# Substitutions in a nanobody directed against a DUF4174 domain

The starting design was a 121-residue nanobody (VHH) modelled against a DUF4174 domain-containing protein from Alphaproteobacteria. All structures and binding effects described here were computed, and none was measured.

Target sequence: MFDQYHWKYRLLIYYYDHSDKNNKDLIKSEKFISKNKDAVDERKIIFLPINNIDSAWVLADIFNKNGFGFYLIGLDGQIKKFSKKISLLDNLFSIIDNMPMRQSEIKNYVPTQ

Starting nanobody: QVQLQESGGGVVGPGGSLRLACAFSGRTSSINAFAWFRQTPGEERDFVAAIRVSDGRTSYGDFVEGRFTITRDNAKNTVNLQMNFLKPEDTADYYCAAVPKSNTVYPEFYWGQGTQVTVSS

Residues are numbered sequentially along each chain, without an antibody numbering scheme. The nanobody's CDR3 lay across the target's N-terminal residues, Asp61, Ile62 and the loop around Gly77. Binder Asn32 in CDR1, Phe47 in the framework, and Ala50 and Arg52 in CDR2 met the target stretch from Ser55 to Asn64. Each variant was compared with the parent, meaning the best design up to that point. Substituted residues always belong to the binder.

1. Arg52→Phe replaced a CDR2 residue that lay against target Asn64 and hydrogen-bonded to it. Predicted binding was essentially unchanged, and the parent was retained. The ring touched target Leu59 and Asn64, while binder Arg57 took over hydrogen bonding to Asn64. CDR3 lost some contacts, so gains and losses may have cancelled.

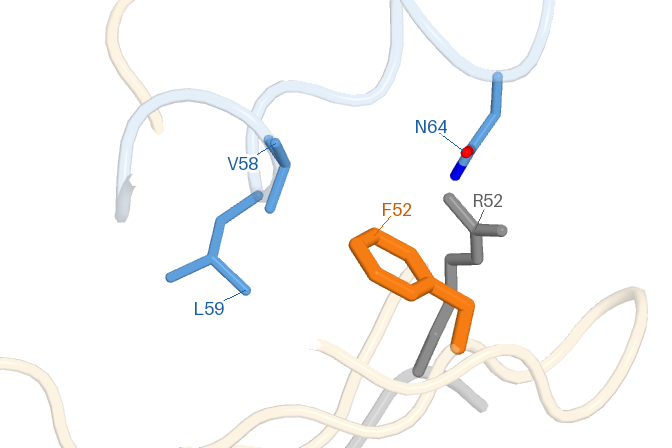
Arg52→Phe beside target Val58, Leu59 and Asn64, with the old side chain gray, the new one orange and target residues blue. Here and below, any dashes link polar atoms that lie close in one sampled model; the discussion ignores those that don't recur across predictions.

2. Thr104→Ser/Pro107→Ala altered CDR3, where the threonine rested on target Gly77 and the proline had no persistent partner. The pair was predicted to diminish binding and was dropped. Ser104 only grazed target Asp76, Gly77 and Gln78, and Ala107 found no lasting contact. Either the missing methyl group or a looser backbone could have been responsible.

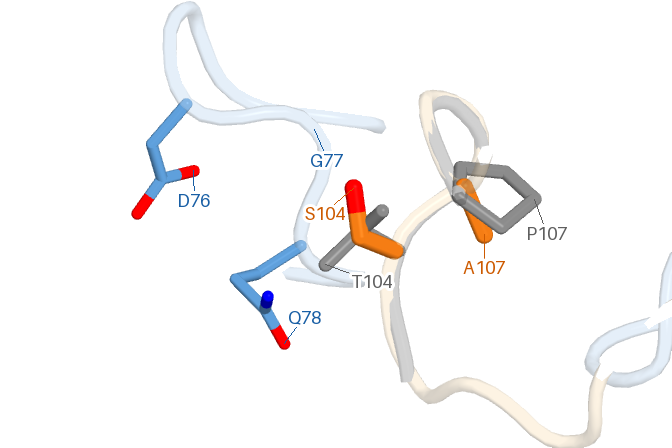
Thr104→Ser/Pro107→Ala with target Asp76, Gly77 and Gln78.

3. Ser59→Ile/Asn103→Gly changed a CDR2 serine that skimmed target Ile53 to Ser55 and a CDR3 asparagine that skimmed target Ile62 and Gly77 to Ile79. Together they were predicted to boost binding greatly, and this variant became the parent. Ile59 settled against target Ile53, and the Gly103 backbone hydrogen-bonded to target Asp61. Binder Val105 now reached target Phe63, and binder Tyr106 reached target Trp57 while leaving Asp3 and Asp76. Added hydrophobic contact and a turn eased by glycine are both plausible causes, but neither substitution was tested alone.

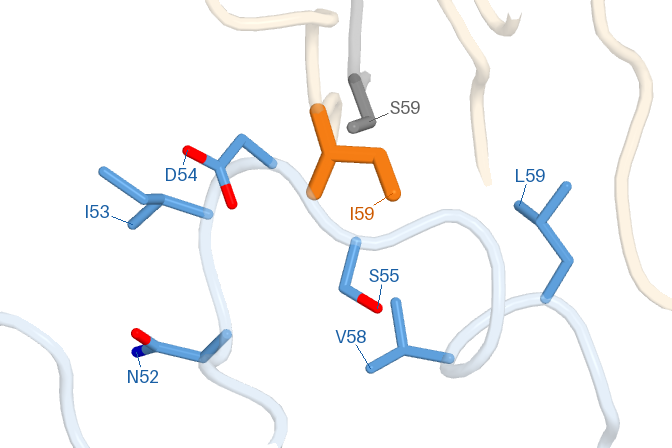
Ser59→Ile near target Ile53, Asp54, Ser55 and Leu59.

4. Lys101→Arg/Tyr106→Phe involved a CDR3 lysine lying on target Asp61 and a tyrosine nestled among target Phe2, Tyr5, His6, Trp57 and Gly77. Although chemically conservative, the pair was predicted to diminish binding sharply and was discarded. No reliable binding pose emerged, leaving it unclear whether the larger charged group or the missing hydroxyl mattered more.

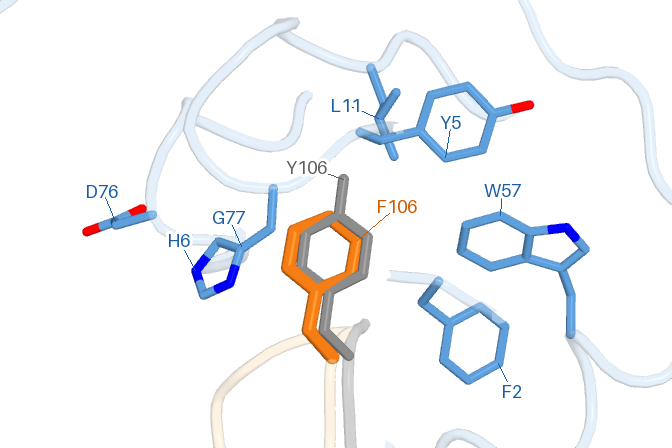
Tyr106→Phe among target Phe2, Tyr5, His6, Trp57 and Gly77.

5. Pro107→Glu placed an acid at a CDR3 position that, in this parent, touched target Ala60. Predicted binding fell steeply, so the proline stayed. The variant could not be placed on the target with confidence. Glutamate may have both relaxed the loop and brought charge to a small nonpolar contact.

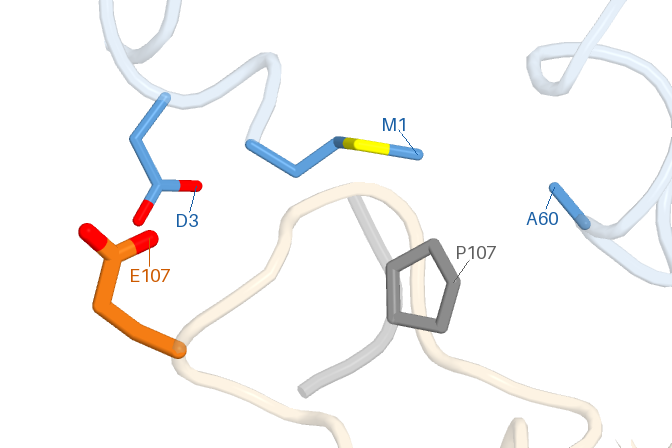
Pro107→Glu, superimposed on the parent's pose, with target Met1, Asp3 and Ala60.

6. Phe109→Tyr added a hydroxyl to a CDR3 ring that contacted target Met1 and Leu59. This was predicted to boost binding and was carried forward. Tyr109 kept Met1 but left Leu59, and binder Phe47 gained contact with target Asp54. No new hydrogen bond appeared, and the contacts do not readily explain the gain.

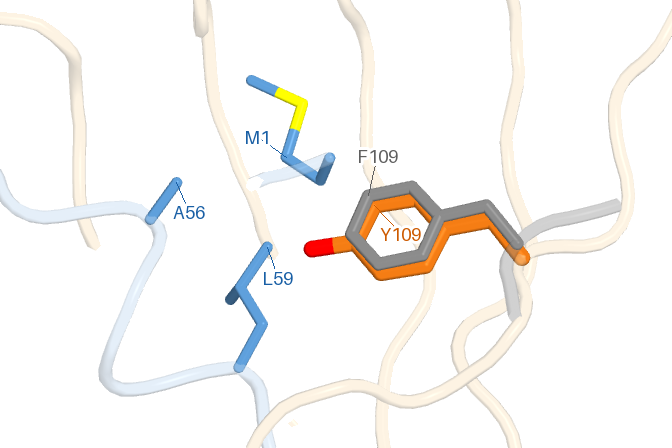
Phe109→Tyr with target Met1, Ala56 and Leu59.

7. Pro107→Ala, now made alone, removed the ring that rested on target Ala60. The substitution was predicted to diminish binding and was not kept. Ala107 had no stable partner, binder Tyr106 exchanged target Trp57 for Asp76, and binder Phe47 lost target Asp54. Proline restricts the backbone, so it probably helped position the neighbouring tyrosine.

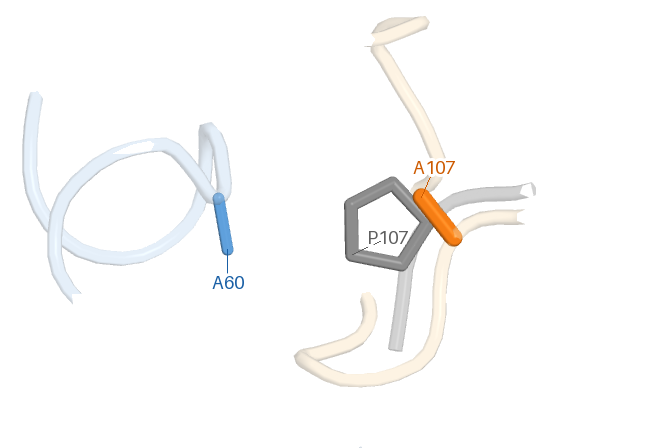
Pro107→Ala beside target Ala60.

8. Lys101→Thr/Pro107→Ser put short polar side chains in place of the residues contacting target Asp61 and Ala60, respectively. A large loss of binding was predicted, and the parent stood. The modelling gave no dependable pose. Removing a positive charge beside Asp61 may have hurt, but its effect could not be separated from losing the proline.

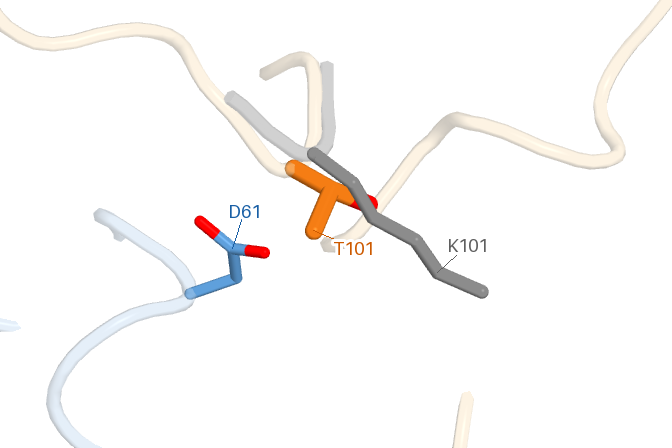
Lys101→Thr, superimposed on the parent's pose, beside target Asp61.

9. Gly103→Leu/Tyr106→Phe altered the glycine whose backbone bonded to target Asp61 and the tyrosine whose aromatic surroundings now also included target Leu11. The combination was predicted to diminish binding severely and was rejected. Its position on the target was uncertain. Leucine may have hindered a turn suited to glycine, although the tyrosine hydroxyl, also absent in variant 4, was an equally possible cause.

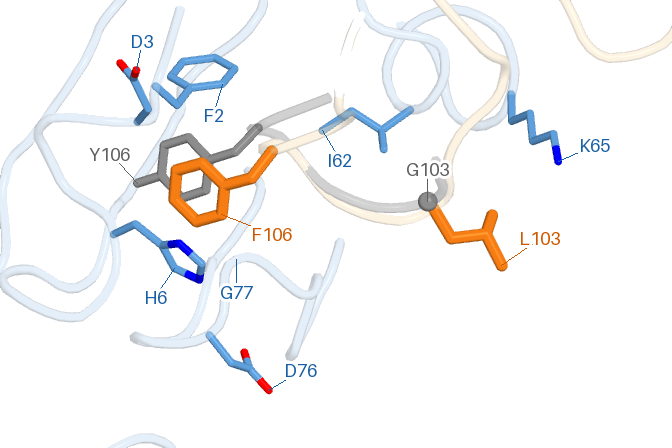
Gly103→Leu/Tyr106→Phe with target Phe2, His6, Ile62 and Gly77.

10. Thr104→Ile enlarged a CDR3 residue that only brushed target Ala60 to Ile62, Gly77 and Gln78. On its own, this was predicted to diminish binding greatly, and the threonine was retained. No convincing complex was obtained. Given its light contacts, threonine may have served mainly to shape the loop, a role the bulkier, nonpolar isoleucine perhaps could not fill.

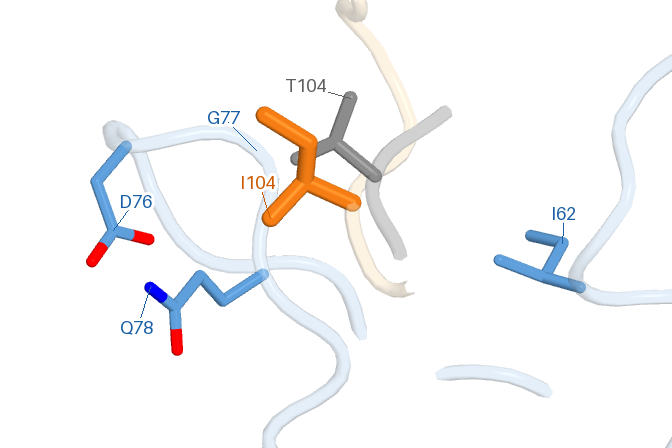
Thr104→Ile near target Ile62, Asp76, Gly77 and Gln78.

11. Arg52→Phe was revisited in the current parent, where the arginine still hydrogen-bonded to target Asn64 but no longer lay against it. Here it was predicted to boost binding, and the variant became the parent. Phe52 covered target Val58 as well as Leu59 and Asn64, suggesting that a nonpolar group suited this patch. The contrast with variant 1 implied that the benefit depended on the intervening substitutions.

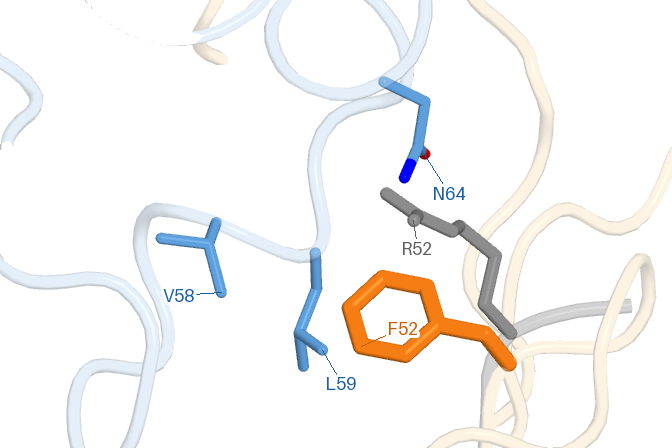
Arg52→Phe against target Val58, Leu59 and Asn64.

12. Thr104→Ile/Val105→Phe enlarged adjacent CDR3 residues. The threonine made only glancing contacts, whereas the valine sat among target Trp57, Ile62, Phe63 and Ile73 and shared a backbone hydrogen bond with Gly77. Predicted binding dropped heavily, and the pair was set aside. No trustworthy pose was found. Phenylalanine may have overfilled the pocket, but Ile104 alone had already produced a similar outcome.

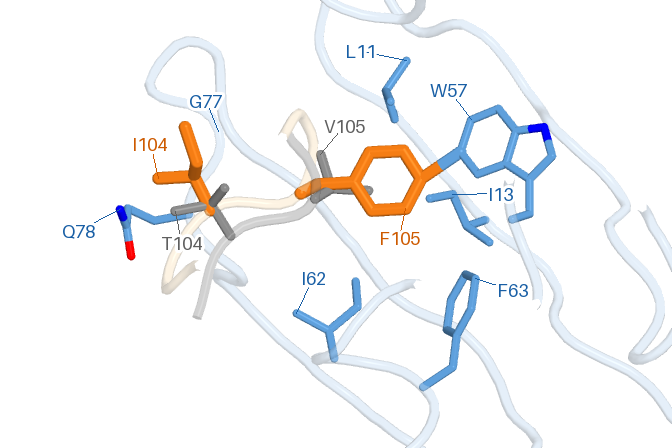
Thr104→Ile/Val105→Phe with target Trp57, Ile62, Phe63, Gly77 and Gln78.

13. Val105→Ile/Pro107→Ile changed the same pocket-filling valine and the proline on target Ala60. This variant was predicted to diminish binding substantially and was not adopted. Ile105 kept the backbone bond to target Gly77 but touched Ile13 instead of Ile73, and Ile107 still met Ala60. Farther away, binder Phe37, Phe47 and Ile59 lost target Met1, Asp54 and Ile53, respectively. Extra bulk or the loss of proline's rigidity may therefore have shifted the whole nanobody.

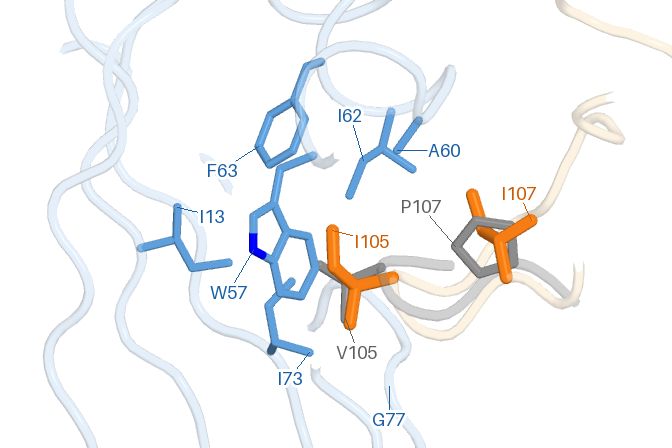
Val105→Ile/Pro107→Ile with target Ile13, Trp57, Ala60, Ile62, Phe63 and Ile73.

14. Phe52→Leu exchanged the ring covering target Val58, Leu59 and Asn64 for an aliphatic side chain. Binding was predicted to stay about level, and the parent kept its phenylalanine. Leu52 touched Leu59 and Asn64 only lightly, while binder Ile59 gained target Asp54 and binder Tyr109 gained target Phe2. In this background, nonpolar character seemed to matter more than aromaticity.

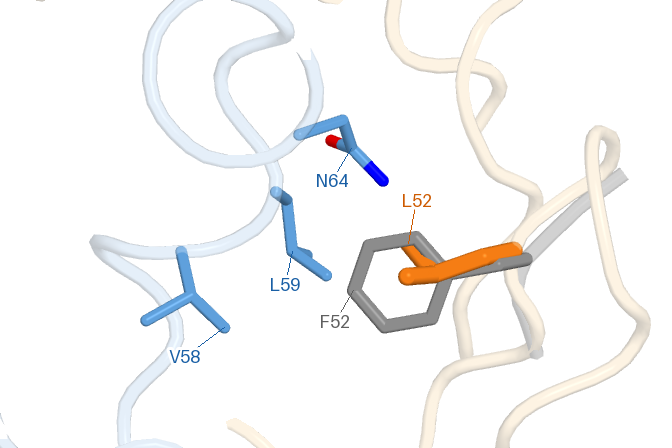
Phe52→Leu beside target Val58, Leu59 and Asn64.

15. Asn32→Pro/Tyr106→Met replaced the CDR1 asparagine, which touched target Asp61 and hydrogen-bonded to Asn64 and the Leu59 backbone, along with the tyrosine in the target's aromatic cluster. The prediction was for greatly diminished binding, so neither was kept. The pose was unresolved. Proline cannot reproduce asparagine's hydrogen bonds and methionine lacks a ring, so either could have been responsible.

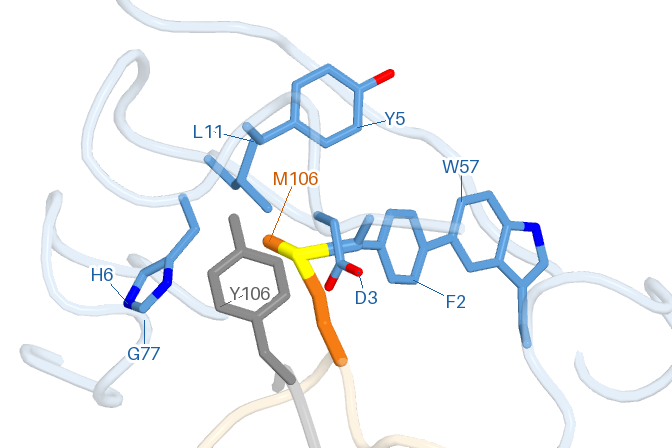
Tyr106→Met among target Phe2, Tyr5, His6, Leu11 and Trp57.

16. Ser102→Tyr introduced a large ring at a CDR3 position whose backbone hydrogen-bonded to target Asp61. It was predicted to diminish binding strongly and was discarded. Tyr102 merely grazed target Asp61 and Ile62, and the backbone bonds from both binder positions 102 and 103 to Asp61 disappeared. The bulky side chain probably displaced the turn.

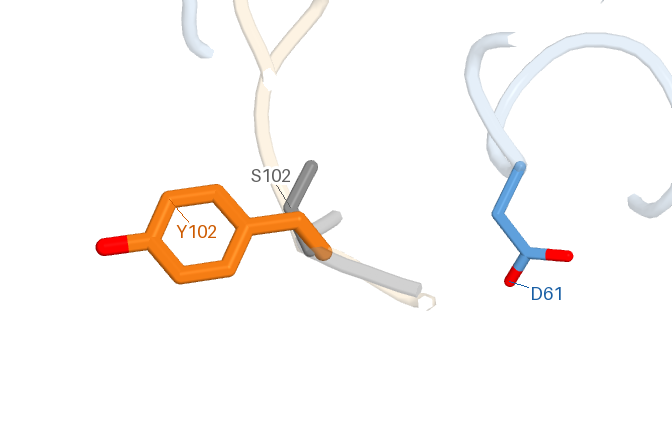
Ser102→Tyr beside target Asp61.

The best design was variant 11, carrying Arg52→Phe/Ser59→Ile/Asn103→Gly/Phe109→Tyr. It was predicted to bind far better than the starting nanobody, with a confidently modelled interface.

Final nanobody: QVQLQESGGGVVGPGGSLRLACAFSGRTSSINAFAWFRQTPGEERDFVAAIFVSDGRTIYGDFVEGRFTITRDNAKNTVNLQMNFLKPEDTADYYCAAVPKSGTVYPEYYWGQGTQVTVSS

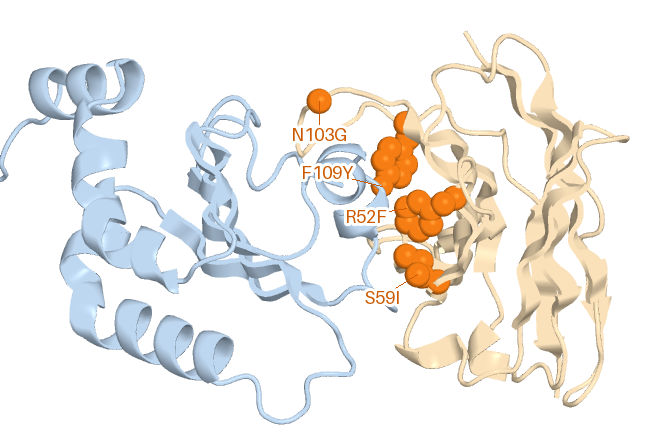
The final complex, with the target pale blue, the binder pale orange and side chains that differ from the start shown as orange spheres.

For this target, the predictions favored a compact, well-shaped CDR3. Small residues, binder Ser102 and Gly103, presented their backbones to target Asp61, with binder Lys101 alongside. Binder Thr104 and Pro107 appeared to support the loop, Val105 filled the hydrophobic pocket by target Ile62 and Phe63, and Tyr106 occupied the cluster around target Phe2, Tyr5 and Trp57. Binder Asn32 supplied hydrogen bonds to target Leu59 and Asn64. The case for keeping Asn32, Lys101, Val105 and Tyr106 rested on their contacts and on paired substitutions only.

Around this core, the predictions favored phenylalanine or leucine at binder position 52 near target Leu59, and tyrosine at 109 against target Met1. Both followed the introduction of isoleucine at binder position 59, against target Ile53, together with Gly103. They disfavored added bulk at binder positions 102 and 104, and every variant that replaced Pro107 or Tyr106.